Interviewer: The target is a DNA-packaging protein from Paenibacillus, possibly a single domain of it: MMPTLEELKGYLRVDGSEDDSNLALLLAAAKDYLFNAGVPEQTSALYKLAIMRFVSVQHENKGPDVKADPSLTSMIWQLKSFAPIQ

The starting design is a 92-residue minibinder: SSPADKKLIKKGKKIMQKLIKVVDNGEDISPKLLDEVVDILSEMMTIDDEKLQKLIRTFLVIADDYRKEGEKVVQEALKELAQFIIAVGDQL

Predicted complex (target, then binder):
Amino acid sequence: MMPTLEELKGYLRVDGSEDDSNLALLLAAAKDYLFNAGVPEQTSALYKLAIMRFVSVQHENKGPDVKADPSLTSMIWQLKSFAPIQ
Amino acid sequence: SSPADKKLIKKGKKIMQKLIKVVDNGEDISPKLLDEVVDILSEMMTIDDEKLQKLIRTFLVIADDYRKEGEKVVQEALKELAQFIIAVGDQL
Repeated sequence: MMPTLEELKGYLRVDGSEDDSNLALLLAAAKDYLFNAGVPEQTSALYKLAIMRFVSVQHENKGPDVKADPSLTSMIWQLKSFAPIQ
Repeated sequence: SSPADKKLIKKGKKIMQKLIKVVDNGEDISPKLLDEVVDILSEMMTIDDEKLQKLIRTFLVIADDYRKEGEKVVQEALKELAQFIIAVGDQL
């Protein structure tokens, strides 16, 4: 399940609505990135966190290499290796 | 797995179940409880099982993020990982 915009803004500690459209675009990009990495959208807290971590890395550094982020890399590996327990 | 490994797994399961209960109750994971979980998971890294070790490494990285940010979504991910670790440990 994708995070809501409100959940994402809480995670990023962003106030106001000035970045809402950019954050919405980053959420879509995060979903596409994970899907292309072999992680489809799923009802998992780890998936939601991976989406928000992708947005955090992209939002804070405007294009850093997300592949270098150890938290995101670990989460993607885990999501690919084990189906979430529902 | 060895008798020493099984004893360590059983101890880890008990401590991680405390974390799961705290999150299920809607409570924040205290720094003390998180330290307990991190400590037992670090000990469990001596267990020679690649699947278990990778789960623990993921937990430790995300736990470090939790100490910095303390967000509710991070707590749910830690709970989910604790459940995976328990499930793998039960098979060893």

Where do they meet?

Designer: The binder's third and fourth helices and the loop between them lie against a mostly helical surface. There the target offers nonpolar and aromatic residues, including Tyr11, Leu46, Leu49, Trp77 and Phe82, among polar ones such as Arg13, Ser44, Ser71, Ser74 and Gln78. All structures and outcomes here are model predictions, not experimental findings.

Interviewer: With the starting design as the current lead, what does tyrosine in place of Phe84 do?

Designer: Phe84, on the binder's fourth helix, rests against the target's Ile85. Predicted binding is unchanged. The tyrosine only grazes the target's Pro84, so its added hydroxyl seems to offer little.

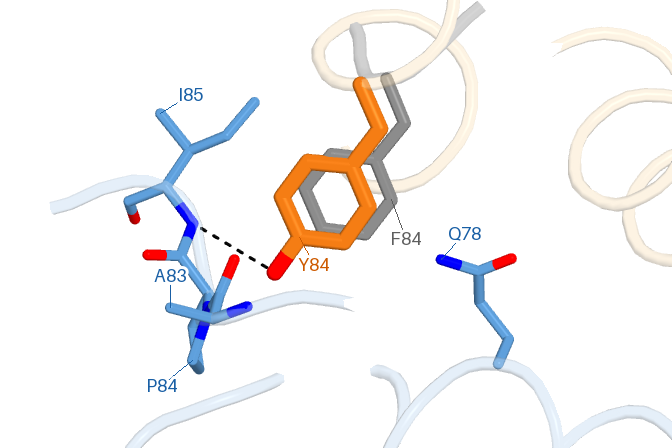
Tyrosine (orange) in place of the binder's Phe84 (gray), with the target's Pro84, Ile85 and nearby residues in blue. Dashes in these pictures mark polar contacts in a single prediction; the text goes by what most predictions agree on, which may be fewer bonds.

Interviewer: And phenylalanine in place of Leu81?

Designer: Leu81, on the same binder helix, touches the target's Leu46. Predicted affinity falls. No reliable bound structure emerges, though the ring may be too bulky here.

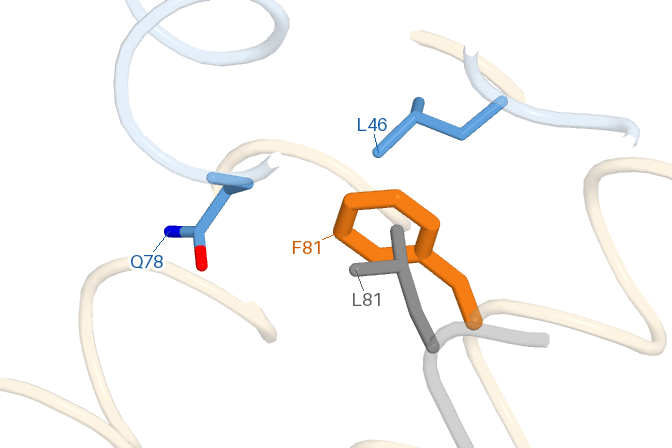
Phenylalanine in place of Leu81, with the target's Leu46 and Gln78.

Interviewer: What about methionine in place of Phe84, the ring against the target's Ile85?

Designer: Predicted binding stays about level. Methionine lies against the target's Phe82 instead, which suggests that one nonpolar contact can stand in for another.

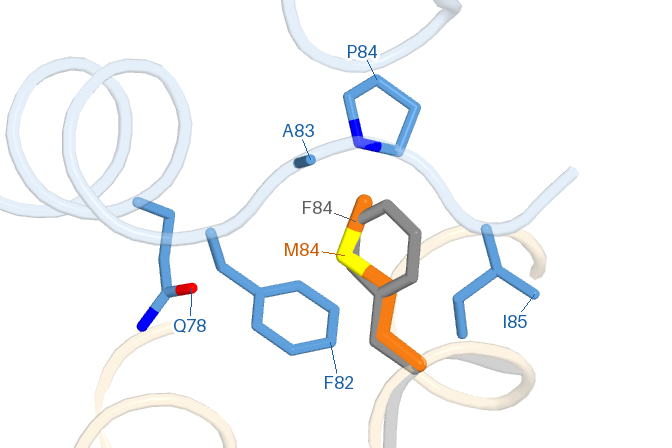
Methionine in place of Phe84, with the target's Phe82 and Ile85.

Interviewer: How does tyrosine in place of Val74 fare?

Designer: Val74, early in the binder's fourth helix, contacts the target's Leu49. The mutation leaves predicted binding unchanged. Tyrosine keeps that contact and both touches and hydrogen-bonds to the target's Tyr11, but the binder's Ala77 loses Leu49. Gain and loss may cancel.

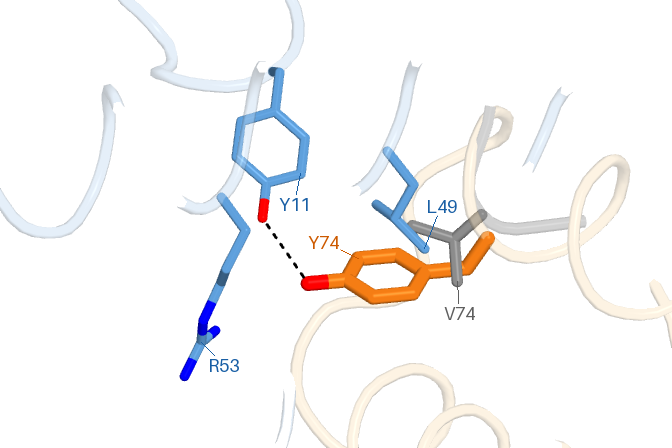
Tyrosine in place of Val74, with the target's Tyr11, Leu49 and Arg53.

Interviewer: What happens with arginine in place of Ile62?

Designer: Ile62 reaches from the binder's third helix to the target's Leu49 and Met75. Predicted affinity falls sharply, and the binder has no dependable placement. A long, charged side chain probably suits this hydrophobic patch poorly.

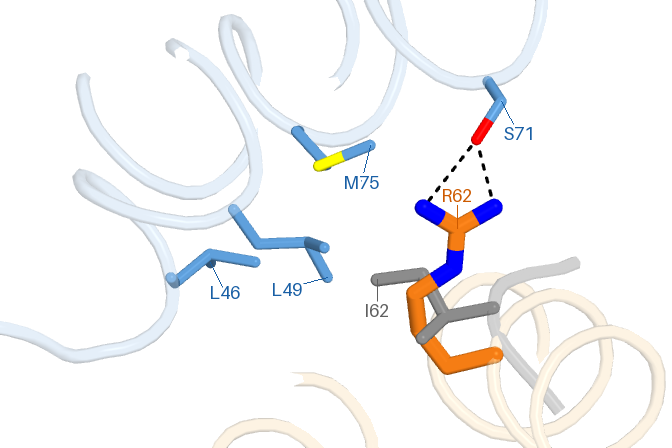
Arginine in place of Ile62, with the target's Leu46, Leu49 and Met75.

Interviewer: And lysine in place of Leu81, next to the target's Leu46?

Designer: Predicted binding is greatly reduced. The complex is too uncertain to give contacts, but burying a charge beside a leucine is a likely cost.

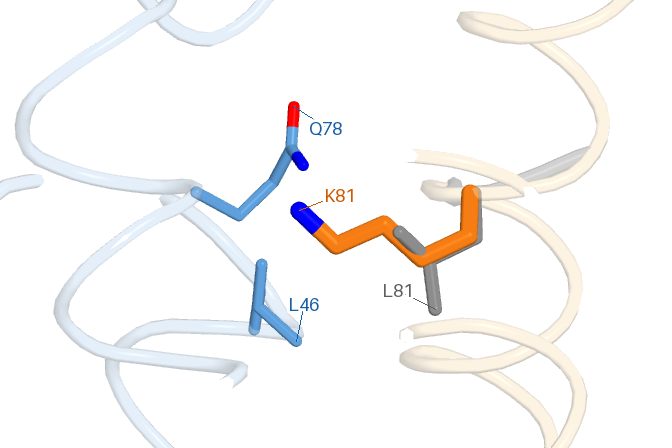
Lysine in place of Leu81, overlaid on the earlier design's pose, with the target's Leu46 and Gln78.

Interviewer: What of isoleucine in place of Val74, which meets the target's Leu49?

Designer: Predicted affinity holds steady. Isoleucine touches the same leucine, so its extra carbon apparently adds little.

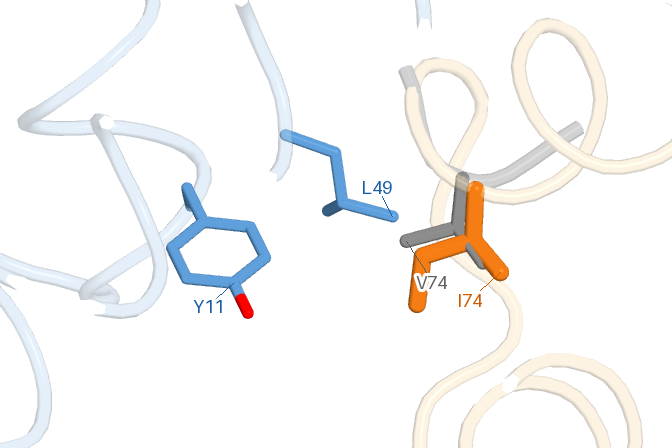
Isoleucine in place of Val74, with the target's Tyr11 and Leu49.

Interviewer: How about proline in place of Asp65?

Designer: Asp65, on the binder's third helix, hydrogen-bonds to the target's Ser71. This variant has reduced predicted binding and no trustworthy bound arrangement. Proline cannot make that side-chain bond and lacks a backbone amide hydrogen, so it may also disturb the helix.

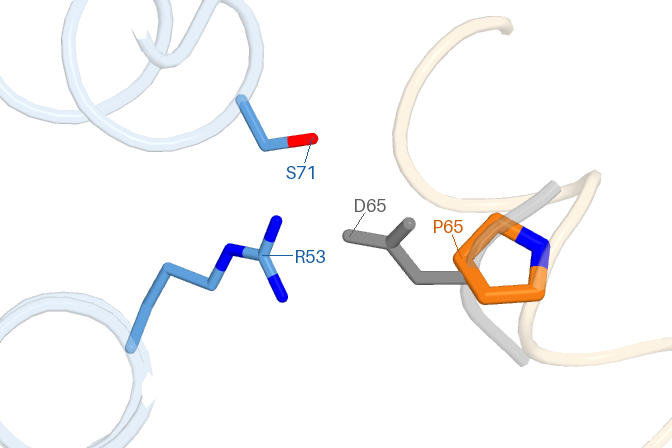
Proline in place of Asp65, with the target's Arg53 and Ser71.

Interviewer: And threonine in place of Leu81, the neighbor of the target's Leu46?

Designer: Predicted affinity rises sharply, and this variant becomes the current lead. Thr81 sits against the target's Gln78 and hydrogen-bonds to it. Elsewhere, the binder's Leu55 gains the target's Trp77, Thr58 bonds to the backbone of the target's Ser74, and Ile62 trades the target's Met75 for Leu46. The binder's Asp65 and Val73 lose the target's Ser71 and Leu49, respectively. A short polar side chain seems to let the helices settle in a way that leucine, phenylalanine and lysine do not.

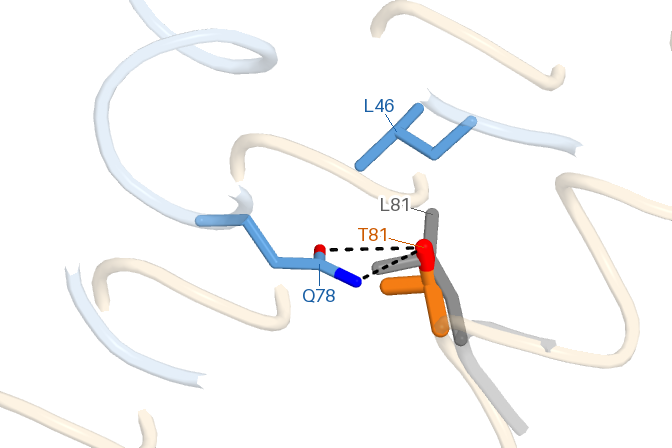
Threonine in place of Leu81, with the target's Leu46 and Gln78.

Interviewer: With Thr81 carried forward, what does asparagine in place of Phe84 do?

Designer: In the current lead, Phe84 lies against the target's Phe82. Predicted binding is reduced. Asparagine still reaches Phe82, as the binder's Lys51 now does, while its Ile62 slips from the target's Leu46 back to Met75. A small amide probably covers Phe82 less well than a large, mostly nonpolar group.

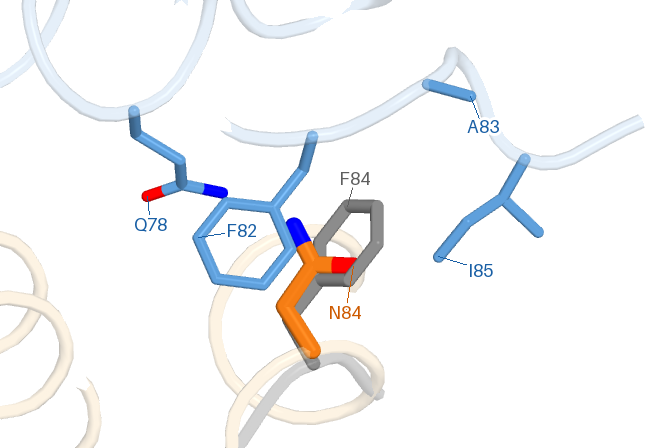
Asparagine in place of Phe84, with the target's Phe82 and Ile85.

Interviewer: What about glutamine in place of Glu71?

Designer: Glu71, in the binder's loop, touches the target's Tyr11. There is no real change in predicted binding. Glutamine keeps the contact and adds hydrogen bonds to the backbone of the target's Gly10 and Tyr11, which may merely replace bonds to water.

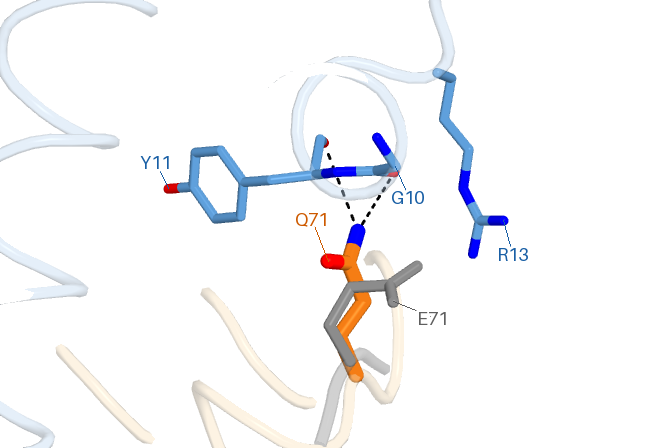
Glutamine in place of Glu71, with the target's Gly10, Tyr11 and Arg13.

Interviewer: And phenylalanine in place of Val74?

Designer: Val74 now contacts the target's Tyr11 and Leu49. Predicted affinity falls steeply. The ring keeps both contacts and the binder's Val73 regains Leu49, but its Ile62 loses the target's Leu46, and its Asp65 no longer touches or hydrogen-bonds to Tyr11. The ring may displace its neighbors. Tyrosine is tolerated here in the starting design, so either its hydroxyl or the different residue at 81 could account for the contrast.

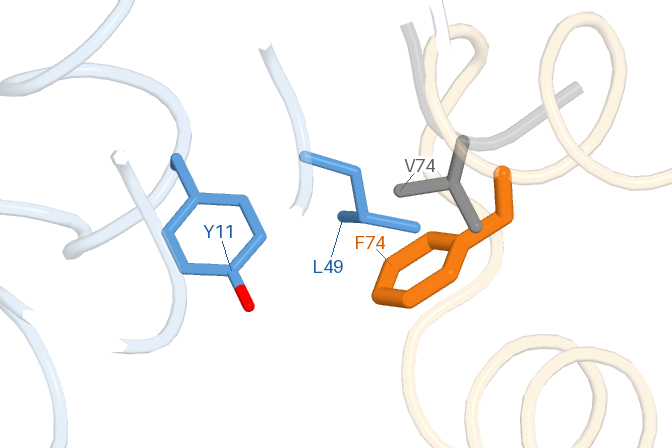
Phenylalanine in place of Val74, with the target's Tyr11 and Leu49.

Interviewer: How does arginine in place of Ala77 fare?

Designer: Ala77, on the binder's fourth helix, nestles among the target's Ala45, Leu46 and Leu49. Predicted binding is greatly reduced, with no convincing complex. That nonpolar hollow probably lacks room for arginine and a partner for its charge.

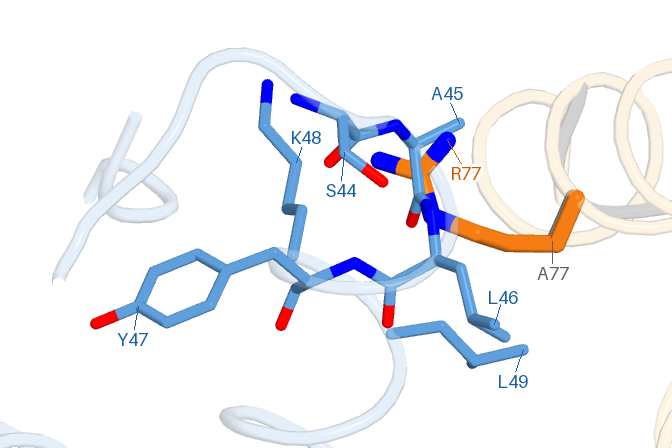
Arginine in place of Ala77, overlaid on the earlier design's pose, with the target's Ala45, Leu46 and Leu49.

Interviewer: What happens with serine in place of Thr58?

Designer: Thr58, on the binder's third helix, touches the target's Ser74 and Gln78 and hydrogen-bonds to the Ser74 backbone. The fall in predicted affinity is large. Serine bonds to Gln78 instead, and the binder's Ala77 loses the target's Leu49. Threonine's methyl group likely both fills space and orients the hydroxyl.

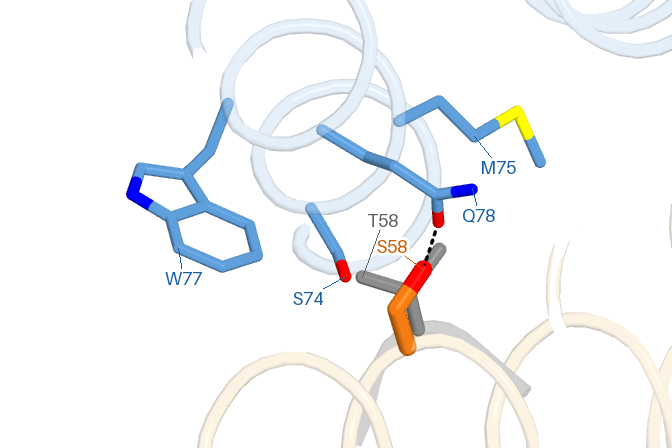
Serine in place of Thr58, with the target's Ser74 and Gln78.

Interviewer: And tryptophan in place of Gly70?

Designer: Gly70, in the binder's loop, has no lasting contact with the target. Predicted binding is strongly reduced, and the binder's placement becomes uncertain. Contacts do not explain this; the loop may need glycine's small size or unusual backbone angles.

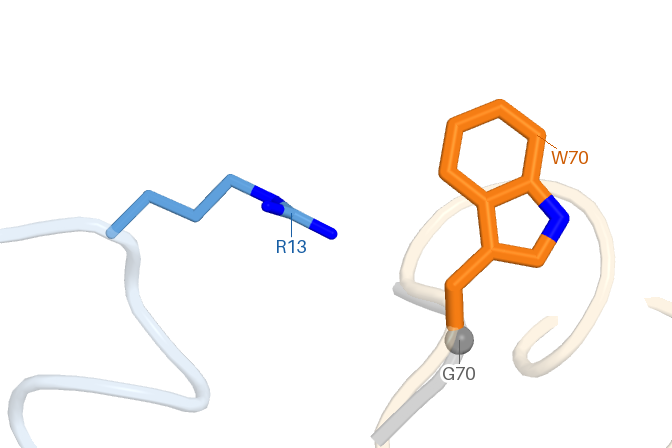
Tryptophan in place of Gly70, overlaid on the earlier design's pose, with the target's Arg13.

Interviewer: What of proline in place of Thr58, which meets the target's Ser74 and Gln78?

Designer: Predicted affinity falls a long way, leaving no reliable bound structure. Proline removes the hydroxyl and probably distorts the binder's third helix.

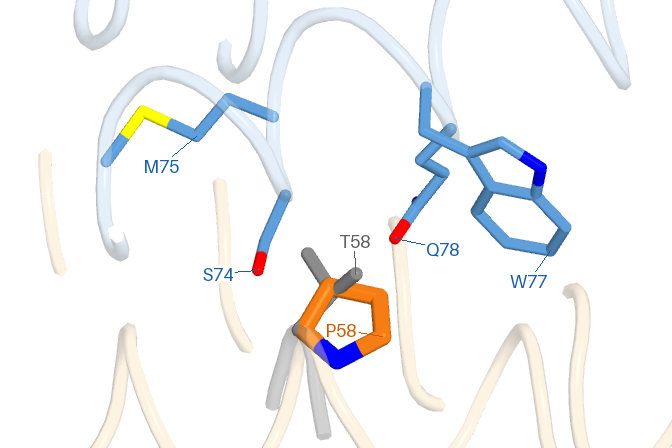
Proline in place of Thr58, with the target's Ser74, Trp77 and Gln78.

Interviewer: How about phenylalanine in place of Glu80?

Designer: Glu80, on the binder's fourth helix, hydrogen-bonds to the target's Ser44 and the backbone of Ala45 and Leu46. The mutation greatly reduces predicted binding, and no clear docking emerges. The carboxylate appears to cap the exposed amides at the start of a target helix, which a phenyl ring cannot do.

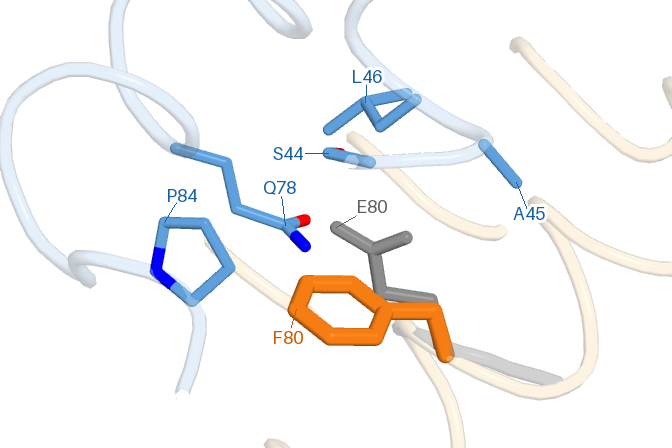
Phenylalanine in place of Glu80, overlaid on the earlier design's pose, with the target's Ser44, Ala45 and Leu46.

Interviewer: And tyrosine in place of Val61?

Designer: Val61, on the binder's third helix, touches the target's Ser71. Predicted binding is improved, making this variant the current lead. Tyrosine spans the target's Pro70, Ser71 and Ser74, probably covering surface beyond valine's reach.

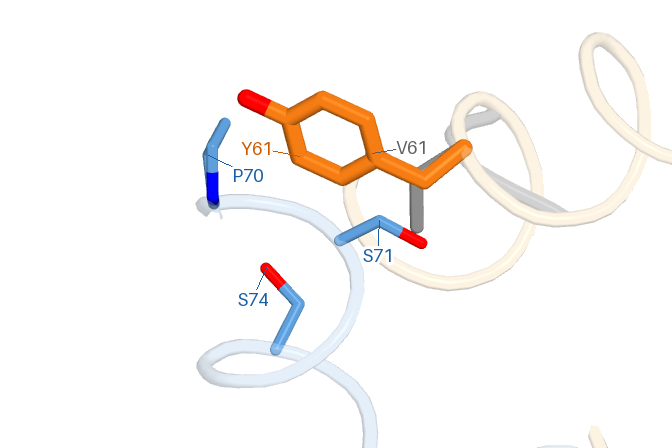
Tyrosine in place of Val61, with the target's Pro70, Ser71 and Ser74.

Interviewer: With Tyr61 and Thr81 kept, what does asparagine in place of Glu71 do?

Designer: Here the binder's Glu71 only brushes the target's Gly10 and Tyr11. Predicted affinity rises, and the mutation joins the current lead. Asparagine touches them just as lightly, so its own contacts do not explain the gain. The binder's Val73 regains the target's Leu49, perhaps through a shift in the loop.

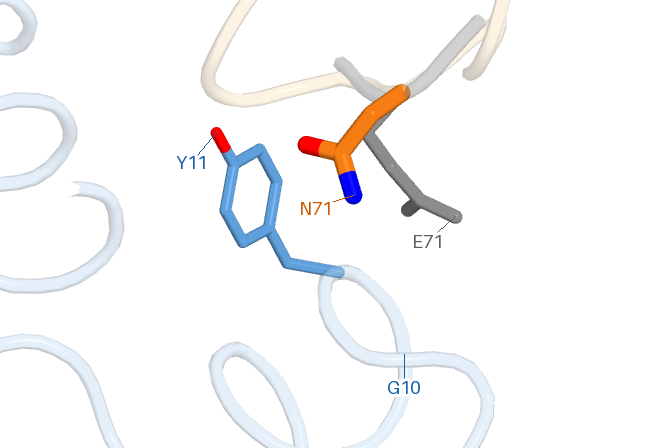
Asparagine in place of Glu71, with the target's Gly10 and Tyr11.

Interviewer: Which variant ranks highest overall?

Designer: The one combining Tyr61, Asn71 and Thr81. Its predicted binding is greatly improved over the start, and its interface is modelled with confidence. Its sequence is: SSPADKKLIKKGKKIMQKLIKVVDNGEDISPKLLDEVVDILSEMMTIDDEKLQKLIRTFLYIADDYRKEGNKVVQEALKETAQFIIAVGDQL

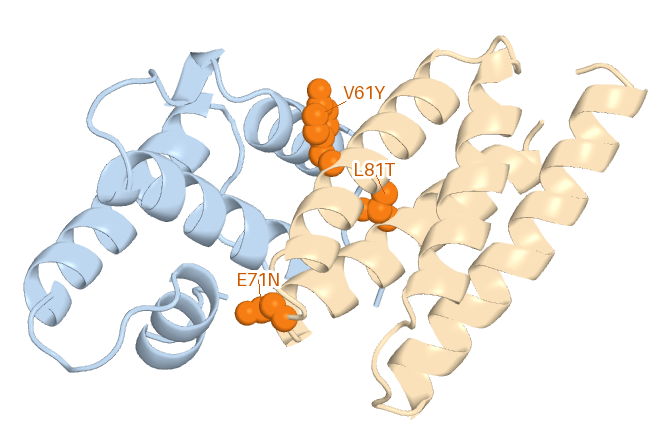
The whole final complex, with the target pale blue, the binder pale orange and side chains that differ from the start as orange spheres.

Interviewer: So what does this target want from a binder?

Designer: The predictions favor compact nonpolar side chains against the target's Leu46 and Leu49, supplied by the binder's Ile62, Val73, Val74 and Ala77. Around them they favor well-placed hydrogen bonds: Thr58 to the target's Ser74 backbone, Thr81 to its Gln78, and Glu80 to its Ser44 and the adjoining backbone. Farther out, they prefer tyrosine at binder position 61, a large, mostly nonpolar residue at 84, and glycine and asparagine at loop positions 70 and 71.

On the binder, they argue against long, positively charged residues at 62, 77 and 81, proline at 58 and 65, serine at 58, tryptophan at 70 and asparagine at 84. Phenylalanine is disfavored at 80 and 81, and also at 74, at least alongside Thr81.